# Fitting a minibinder to 7,8-dihydroneopterin aldolase

This site on a gammaproteobacterial 7,8-dihydroneopterin aldolase posed a mixed chemical problem. Charged and polar side chains lay beside a loop rich in proline and alanine, so a binder had to cover nonpolar surface without stranding polar groups away from water.

Target sequence: MDSILIEGLEVDTIIGVHEHERNNRQPVVIDLELSVDITAAAQSDNLGDTVSYGDIARAVTALVEESRYQLVETLAERIATMVLADFDVEGVRVKVAKPAAVPNARTVAVSIERSA

Starting 76-residue minibinder: GEEEKMELLREKGNEIYDEFREYVEENDLSEDELRRARRDAHVEIGKAVKAFIEEFGLSESSASIILKEFLEKIKQ

Co-folded model of the target and the binder:
Amino acid sequence: MDSILIEGLEVDTIIGVHEHERNNRQPVVIDLELSVDITAAAQSDNLGDTVSYGDIARAVTALVEESRYQLVETLAERIATMVLADFDVEGVRVKVAKPAAVPNARTVAVSIERSA
Amino acid sequence: GEEEKMELLREKGNEIYDEFREYVEENDLSEDELRRARRDAHVEIGKAVKAFIEEFGLSESSASIILKEFLEKIKQ
């Protein structure tokens, strides 16, 4: 299955269980891999024949900005659910990274995959 | 004590902030480059805060105060 990739969405949000995390926004990074057949758009060159990755990126950014979840697993699930419900894709792989989570690691992330 | 741990975290935060400020002042950054520089500094300060809580026993309330202090400095 073809895919559209949205990589490195940087969003500030409330995420985590600790007091300093409940009271201060922190950066997360979102990657999306959208399972969608791009054949029609590639043949027609018509905007109407493709999924709007711009609209998906804006919707995901807003969801994350407004969220206050404790667990990155929960945030990832909510993103996947919204994308599948609101956009015409066959599936989505969502990665949510929390770069400050482990001081001596580059980042920590959860990755999930969900299908329509 | 707690006060000594806060001062050590401030010292670490000042190191991060000084590197960020020097980078911004010495380079002609685009809006996107400046946004990324601020985000990188934010992440480094967050890591320092987490380390002082977990490894050095700084309280959450003290850590939150210092975190807010540096986040405000970065945005200016």
């Amino acid at each position: 299955m073809d895919s559209i990739l949205i990589e490195g969405l940087e969003v500030d949000t409330i995420i985590g269980v600790h007091e300093h995390e409940r009271n201060n926004r922190q950066p997360v990074v979102i990657d999306l891999e959208l399972s969608v057949d791009i054949t029609a758009a590639a043949q027609s060159d018509n905007l109407g024949d493709t999924v709007s990755y711009g609209d998906i990126a804006r919707a995901v950014t807003a969801l994350v900005e407004e969220s206050r979840y404790q667990l990155v697993e929960t945030l990832a699930e909510r993103i996947a659910t919204m994308v599948l419900a609101d956009f015409d894709v066959e599936g989505v792989r969502v990665k949510v990274a929390k770069p400050a989570a482990v001081p001596n690691a580059r980042t920590v992330a959860v990755s999930i995959e969900r299908s329509a | 004590g707690e006060e000594e741990k806060m001062e050590l975290l401030r010292e670490k935060g000042n190191e991060i902030y000084d590197e960020f400020r020097e980078y911004v002042e010495e380079n002609d950054l685009s809006e996107d480059e400046l946004r990324r520089a601020r985000r990188d500094a934010h992440v480094e300060i967050g890591k320092a805060v987490k380390a002082f809580i977990e490894e050095f026993g700084l309280s959450e309330s003290s850590a939150s105060i210092i975190l807010k202090e540096f986040l405000e400095k970065i945005k200016q």

Every structure and outcome here was computed, and none was checked by experiment. In each round, a script made substitutions in the template, the best design so far. The binder residues discussed lie in helix 2 (positions 35 to 53) and helix 3 (60 to 71); all other numbers belong to the target.

## Round 1: V43L

Binder V43 rested against target P27, P99 and A100. With V43L, predicted binding weakened sharply. No reliable complex emerged, perhaps because the longer side chain did not fit this template.

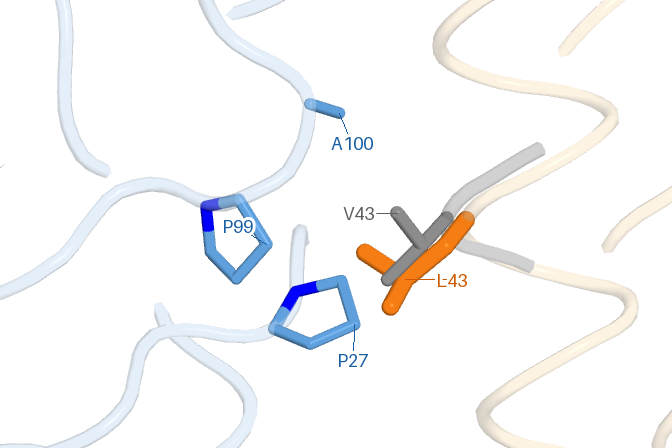
V43L beside target P27, P99 and A100, with the old side chain gray, the new one orange and target residues blue. Throughout, dashed lines are the polar contacts of just the one model drawn; the discussion ignores those that don't recur across predictions.

## Round 2: V49L and S64N

Binder V49 and S64 both touched target H20, and S64 hydrogen-bonded to N24. On this prediction, the pair would make binding weaker. L49 still met H20 and N64 still bonded to N24, but positions 53 and 64 lost H20. Poorer coverage of that ring may have been the cost.

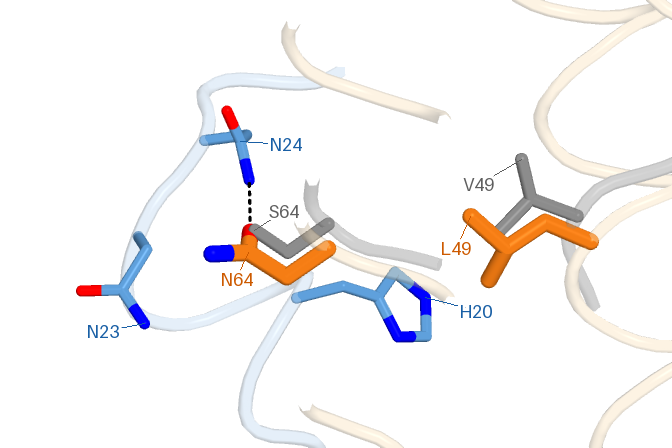
S64N and V49L near target H20, N23 and N24.

## Round 3: R35L and G46W

Binder R35 formed a salt bridge with target E10, while G46 only grazed A100. The variant showed improved predicted binding and became the template.

W46 spread across target H20, E21, N24 through P27, and A100, and hydrogen-bonded to the R25 backbone. L35 made no lasting contact, but binder R36 took over the salt bridge. Filling empty space with an indole probably helped, although neither substitution was tested alone.

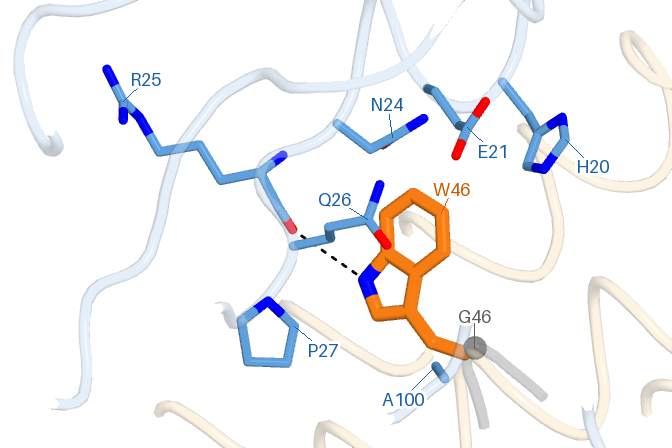
G46W among target H20, E21, N24 through P27, and A100.

## Round 4: V43F, W46F and K50S

Binder V43 touched target P27 and P99, W46 spanned the site, and K50 bonded to H20 and E21. Together, the substitutions were expected to weaken binding greatly. The binder could not be placed reliably, leaving the cause unclear, though phenylalanine lacks tryptophan's hydrogen-bond donor.

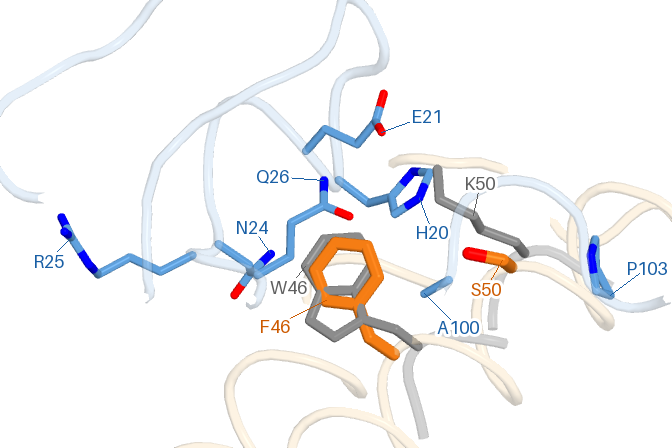
W46F and K50S near target H20, E21, R25 and A100.

## Round 5: K47E, V49A and L67Q

Binder K47 contacted target A100, P103 and the A105 backbone, V49 brushed H20, and L67 lay against N24. These changes made predicted binding much weaker. No dependable pose remained. Glutamate's inability to donate a hydrogen bond to a backbone carbonyl was one possible reason.

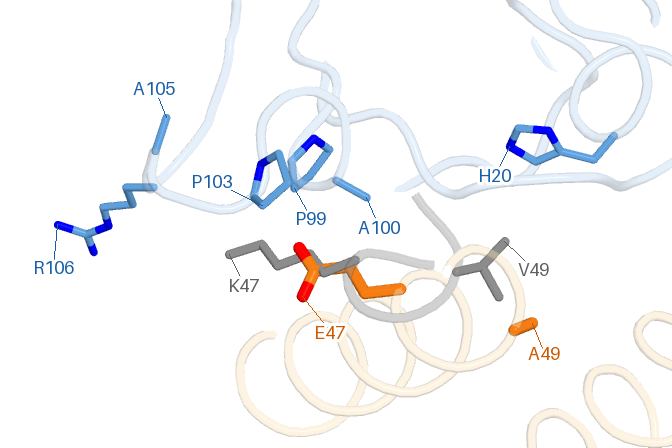
K47E and V49A near target H20, A100, P103 and A105.

## Round 6: K50N

Binder K50 hydrogen-bonded to target H20 and paired with E21, but also sat near the positive K98. The K50N variant showed greatly improved binding in the prediction and became the template.

N50 kept the H20 bond, added one to the A100 backbone and touched P103. Binder E60 and S64 gained hydrogen bonds to H18 and N24, while K47 lost P103 and A105. A short, neutral amide apparently gained more from fit and reduced repulsion than it lost with the salt bridge.

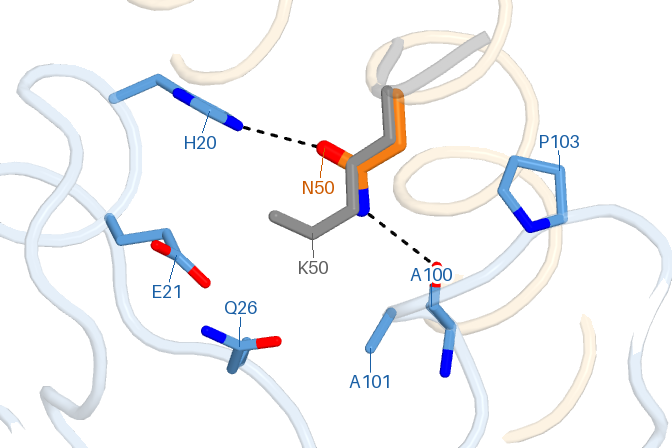
K50N among target H20, E21, A100 and P103.

## Round 7: H42D

Binder H42 touched target Q26 and P27 and bonded to the R25 backbone. With H42D, binding was expected to stay about the same, and the template was kept. D42 lost those contacts and sat near the negative D12, while binder R39 gained a bond to the V28 backbone. The contacts did not clearly explain this tolerance.

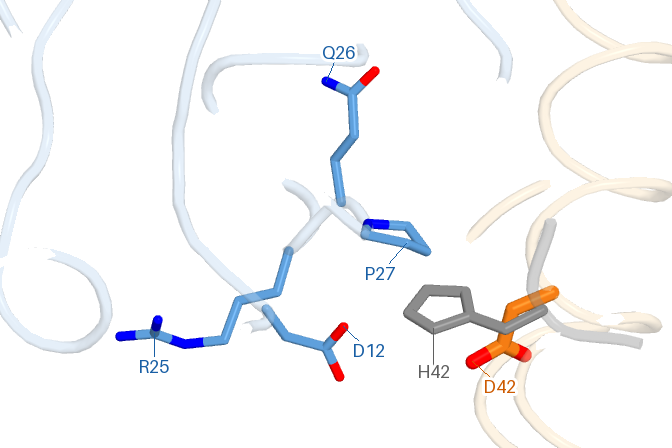
H42D near target D12, R25, Q26 and P27.

## Round 8: R39K, V43L and K47R

Binder R39 paired with target E10, V43 touched P27 and P99, and K47 touched A100. On this prediction, the trio would make binding stronger, and all three were carried forward.

R47 hydrogen-bonded to the backbones of P99, P103 and A105, L43 added A100, and K39 scarcely reached E10. Arginine's multiple donors plausibly suited the loop's carbonyls, but its contribution was not isolated. V43L had fared badly in round 1, so its effect seemed to depend on its neighbors.

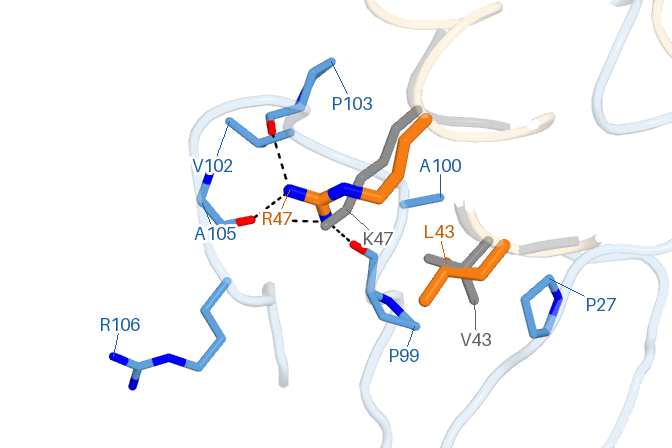
K47R and V43L beside target P27, P99, A100, P103 and A105.

## Round 9: A51R

Binder A51 sat against target P103. The A51R variant showed essentially unchanged computed binding and was not kept. R51 touched the same proline, and its charge apparently found no partner.

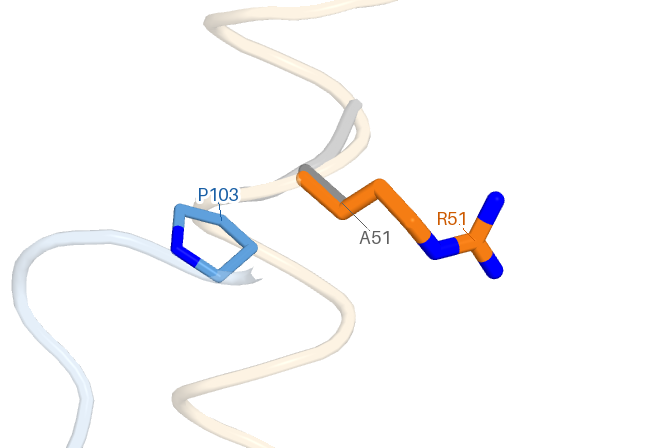
A51R beside target P103.

## Round 10: L71V

Binder L71 only skimmed target N24 and R25. With L71V, predicted binding held roughly steady, and the template stayed. V71 made no lasting contact, suggesting a peripheral position. Binder W46 also lost A100 at no evident cost.

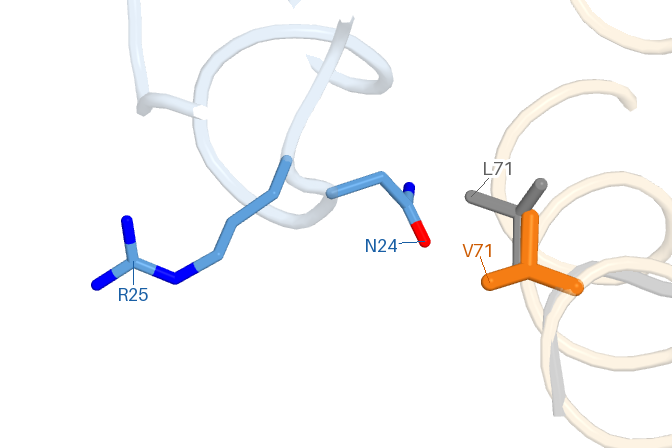
L71V near target N24 and R25.

## Round 11: N50F

Binder N50 hydrogen-bonded to target H20 and the A100 backbone. N50F made modelled binding weaker. The ring touched E21, A100, A101 and P103, but that packing apparently could not replace the hydrogen bonds.

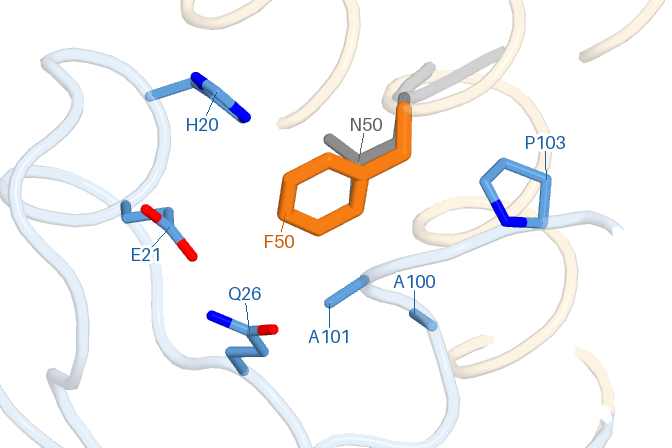
N50F among target H20, E21, A100, A101 and P103.

## Round 12: N50Y and L67W

Binder N50 linked target H20 and A100, while L67 covered H20 and N24. This variant showed sharply reduced predicted binding. Y50 bonded to E21 and Q26 instead, W67 lost H20, and binder H42 lost its R25 bond. Two bulky rings may have disturbed the fit.

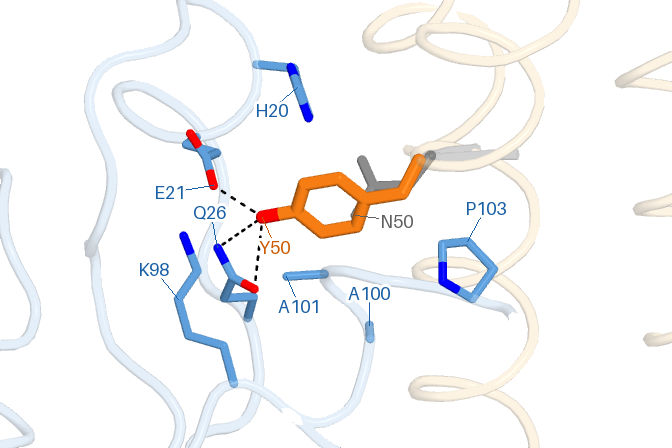
N50Y near target H20, E21, Q26 and A100.

## Round 13: L67S

Binder L67 leaned on target H20 and N24. With L67S, binding was expected to weaken greatly. Serine left H20 and hardly reached N24. Binder S64 gained a bond to N23, apparently too little to offset the lost nonpolar cover.

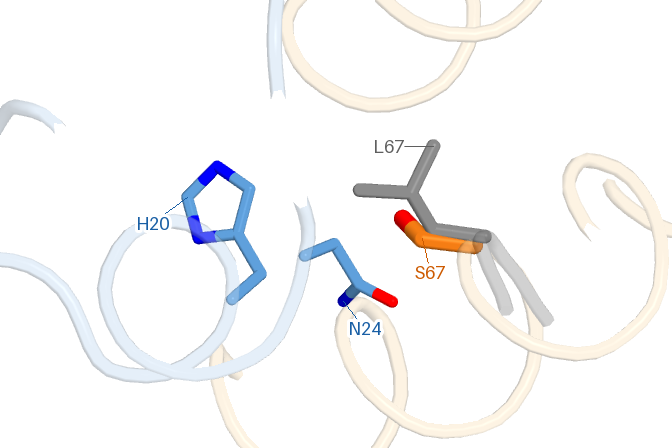
L67S beside target H20 and N24.

## Round 14: L67A

The same leucine, covering target H20 and N24, became alanine. On this prediction, binding would be weaker, though less severely than with serine. A67 only brushed N24, and binder A63 lost H20. Both size and nonpolar character seemed to matter here.

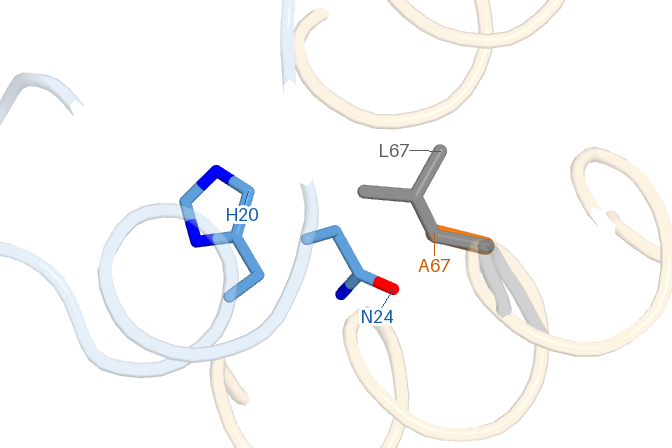
L67A beside target H20 and N24.

## Round 15: N50P and L71P

Binder N50 bonded to target H20 and A100, while L71 grazed N24 and R25. The variant showed reduced computed binding. P50 kept only the P103 contact, and P71 had no steady partner. Lost hydrogen bonds and proline's tendency to distort helices could both have contributed.

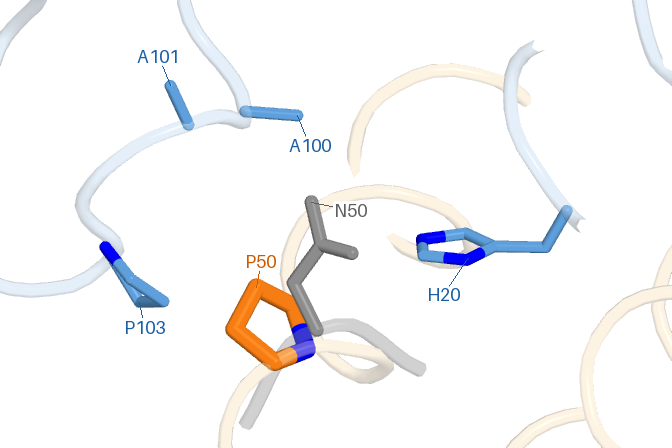
N50P near target H20, A100, A101 and P103.

## Round 16: H42F, E60V and L67F

Binder H42 contacted target D12, R25 and P27, E60 bonded to H18 and the E19 backbone, and L67 covered H20 and N24. With all three replaced, predicted binding weakened drastically. No trustworthy pose emerged, so the loss of E60's polar contacts was only one candidate cause.

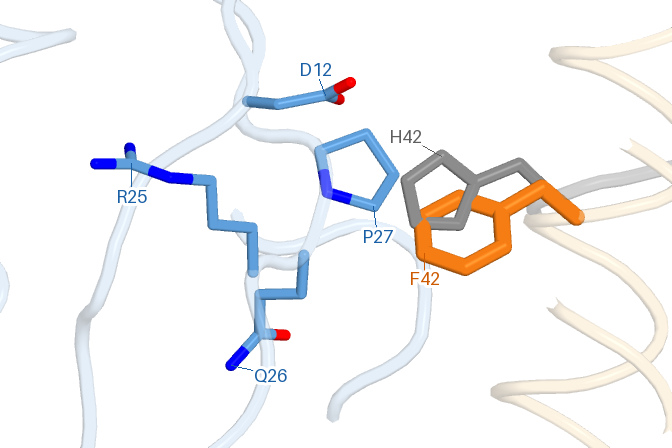
H42F near target D12, R25, Q26 and P27.

## Round 17: K39R, L43S and L67H

Binder K39 scarcely met target E10, L43 covered P27, P99 and A100, and L67 touched H20 and N24. These substitutions made modelled binding much weaker. The complex was too uncertain to inspect. Since earlier templates carried R39, swapping two leucines for polar residues was the likelier cause.

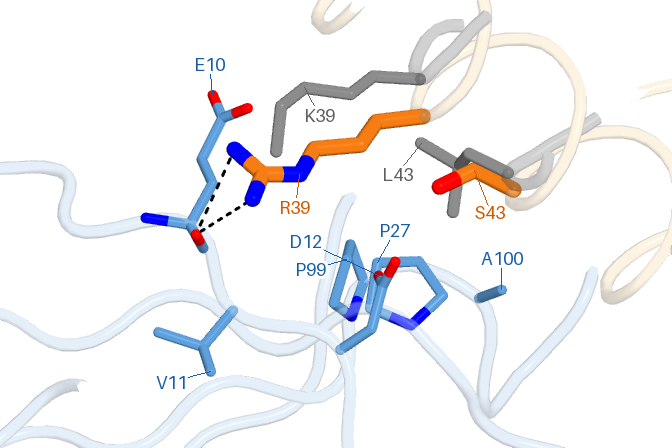
L43S and K39R near target E10, D12, P27, P99 and A100.

## Round 18: S64F

Binder S64 touched target H20 and hydrogen-bonded to N24. The S64F variant showed greatly reduced predicted binding. F64 lay against H20, N23 and N24 without the hydrogen bond, and binder A63 lost H20. The ring probably crowded a spot suited to a small polar group.

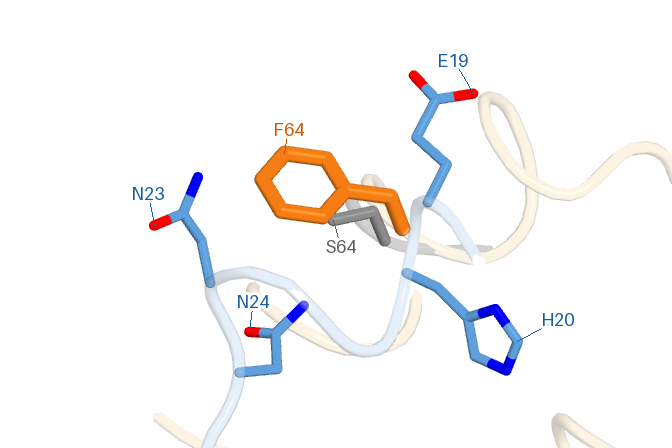
S64F among target E19, H20, N23 and N24.

## The final design

The best design was the template from round 8, carrying R35L, R39K, V43L, G46W, K47R and K50N. Its interface was confidently modelled, and it was predicted to bind far better than the starting design.

Final sequence: GEEEKMELLREKGNEIYDEFREYVEENDLSEDELLRARKDAHLEIWRAVNAFIEEFGLSESSASIILKEFLEKIKQ

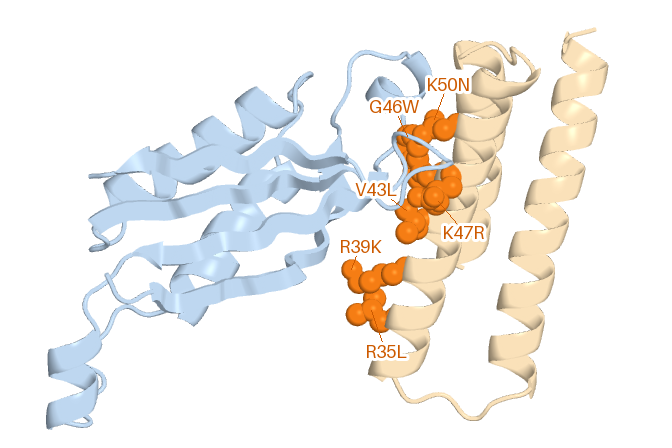
The final complex, with the target pale blue, the binder pale orange and side chains that differ from the start as orange spheres.

## What this target wants from a binder

On helix 2, the predictions favored tryptophan at 46 to span the site and asparagine at 50 to hydrogen-bond to target H20 and A100. Beside them, they favored an aliphatic residue at 43 against P27 and P99, and arginine at 47 for the loop backbone. Of these, only N50's benefit was isolated.

On helix 3, they favored serine at 64 and leucine at 67 around target H20 and N24, with E60 bonding to H18 and E19. Positions 42, 51 and 71 each tolerated a single substitution.

The predictions argued against lysine or aromatic rings at 50, bulk at 64, and small or polar residues at 67. At both 50 and 64, broader packing was a poor trade for a well-placed hydrogen bond.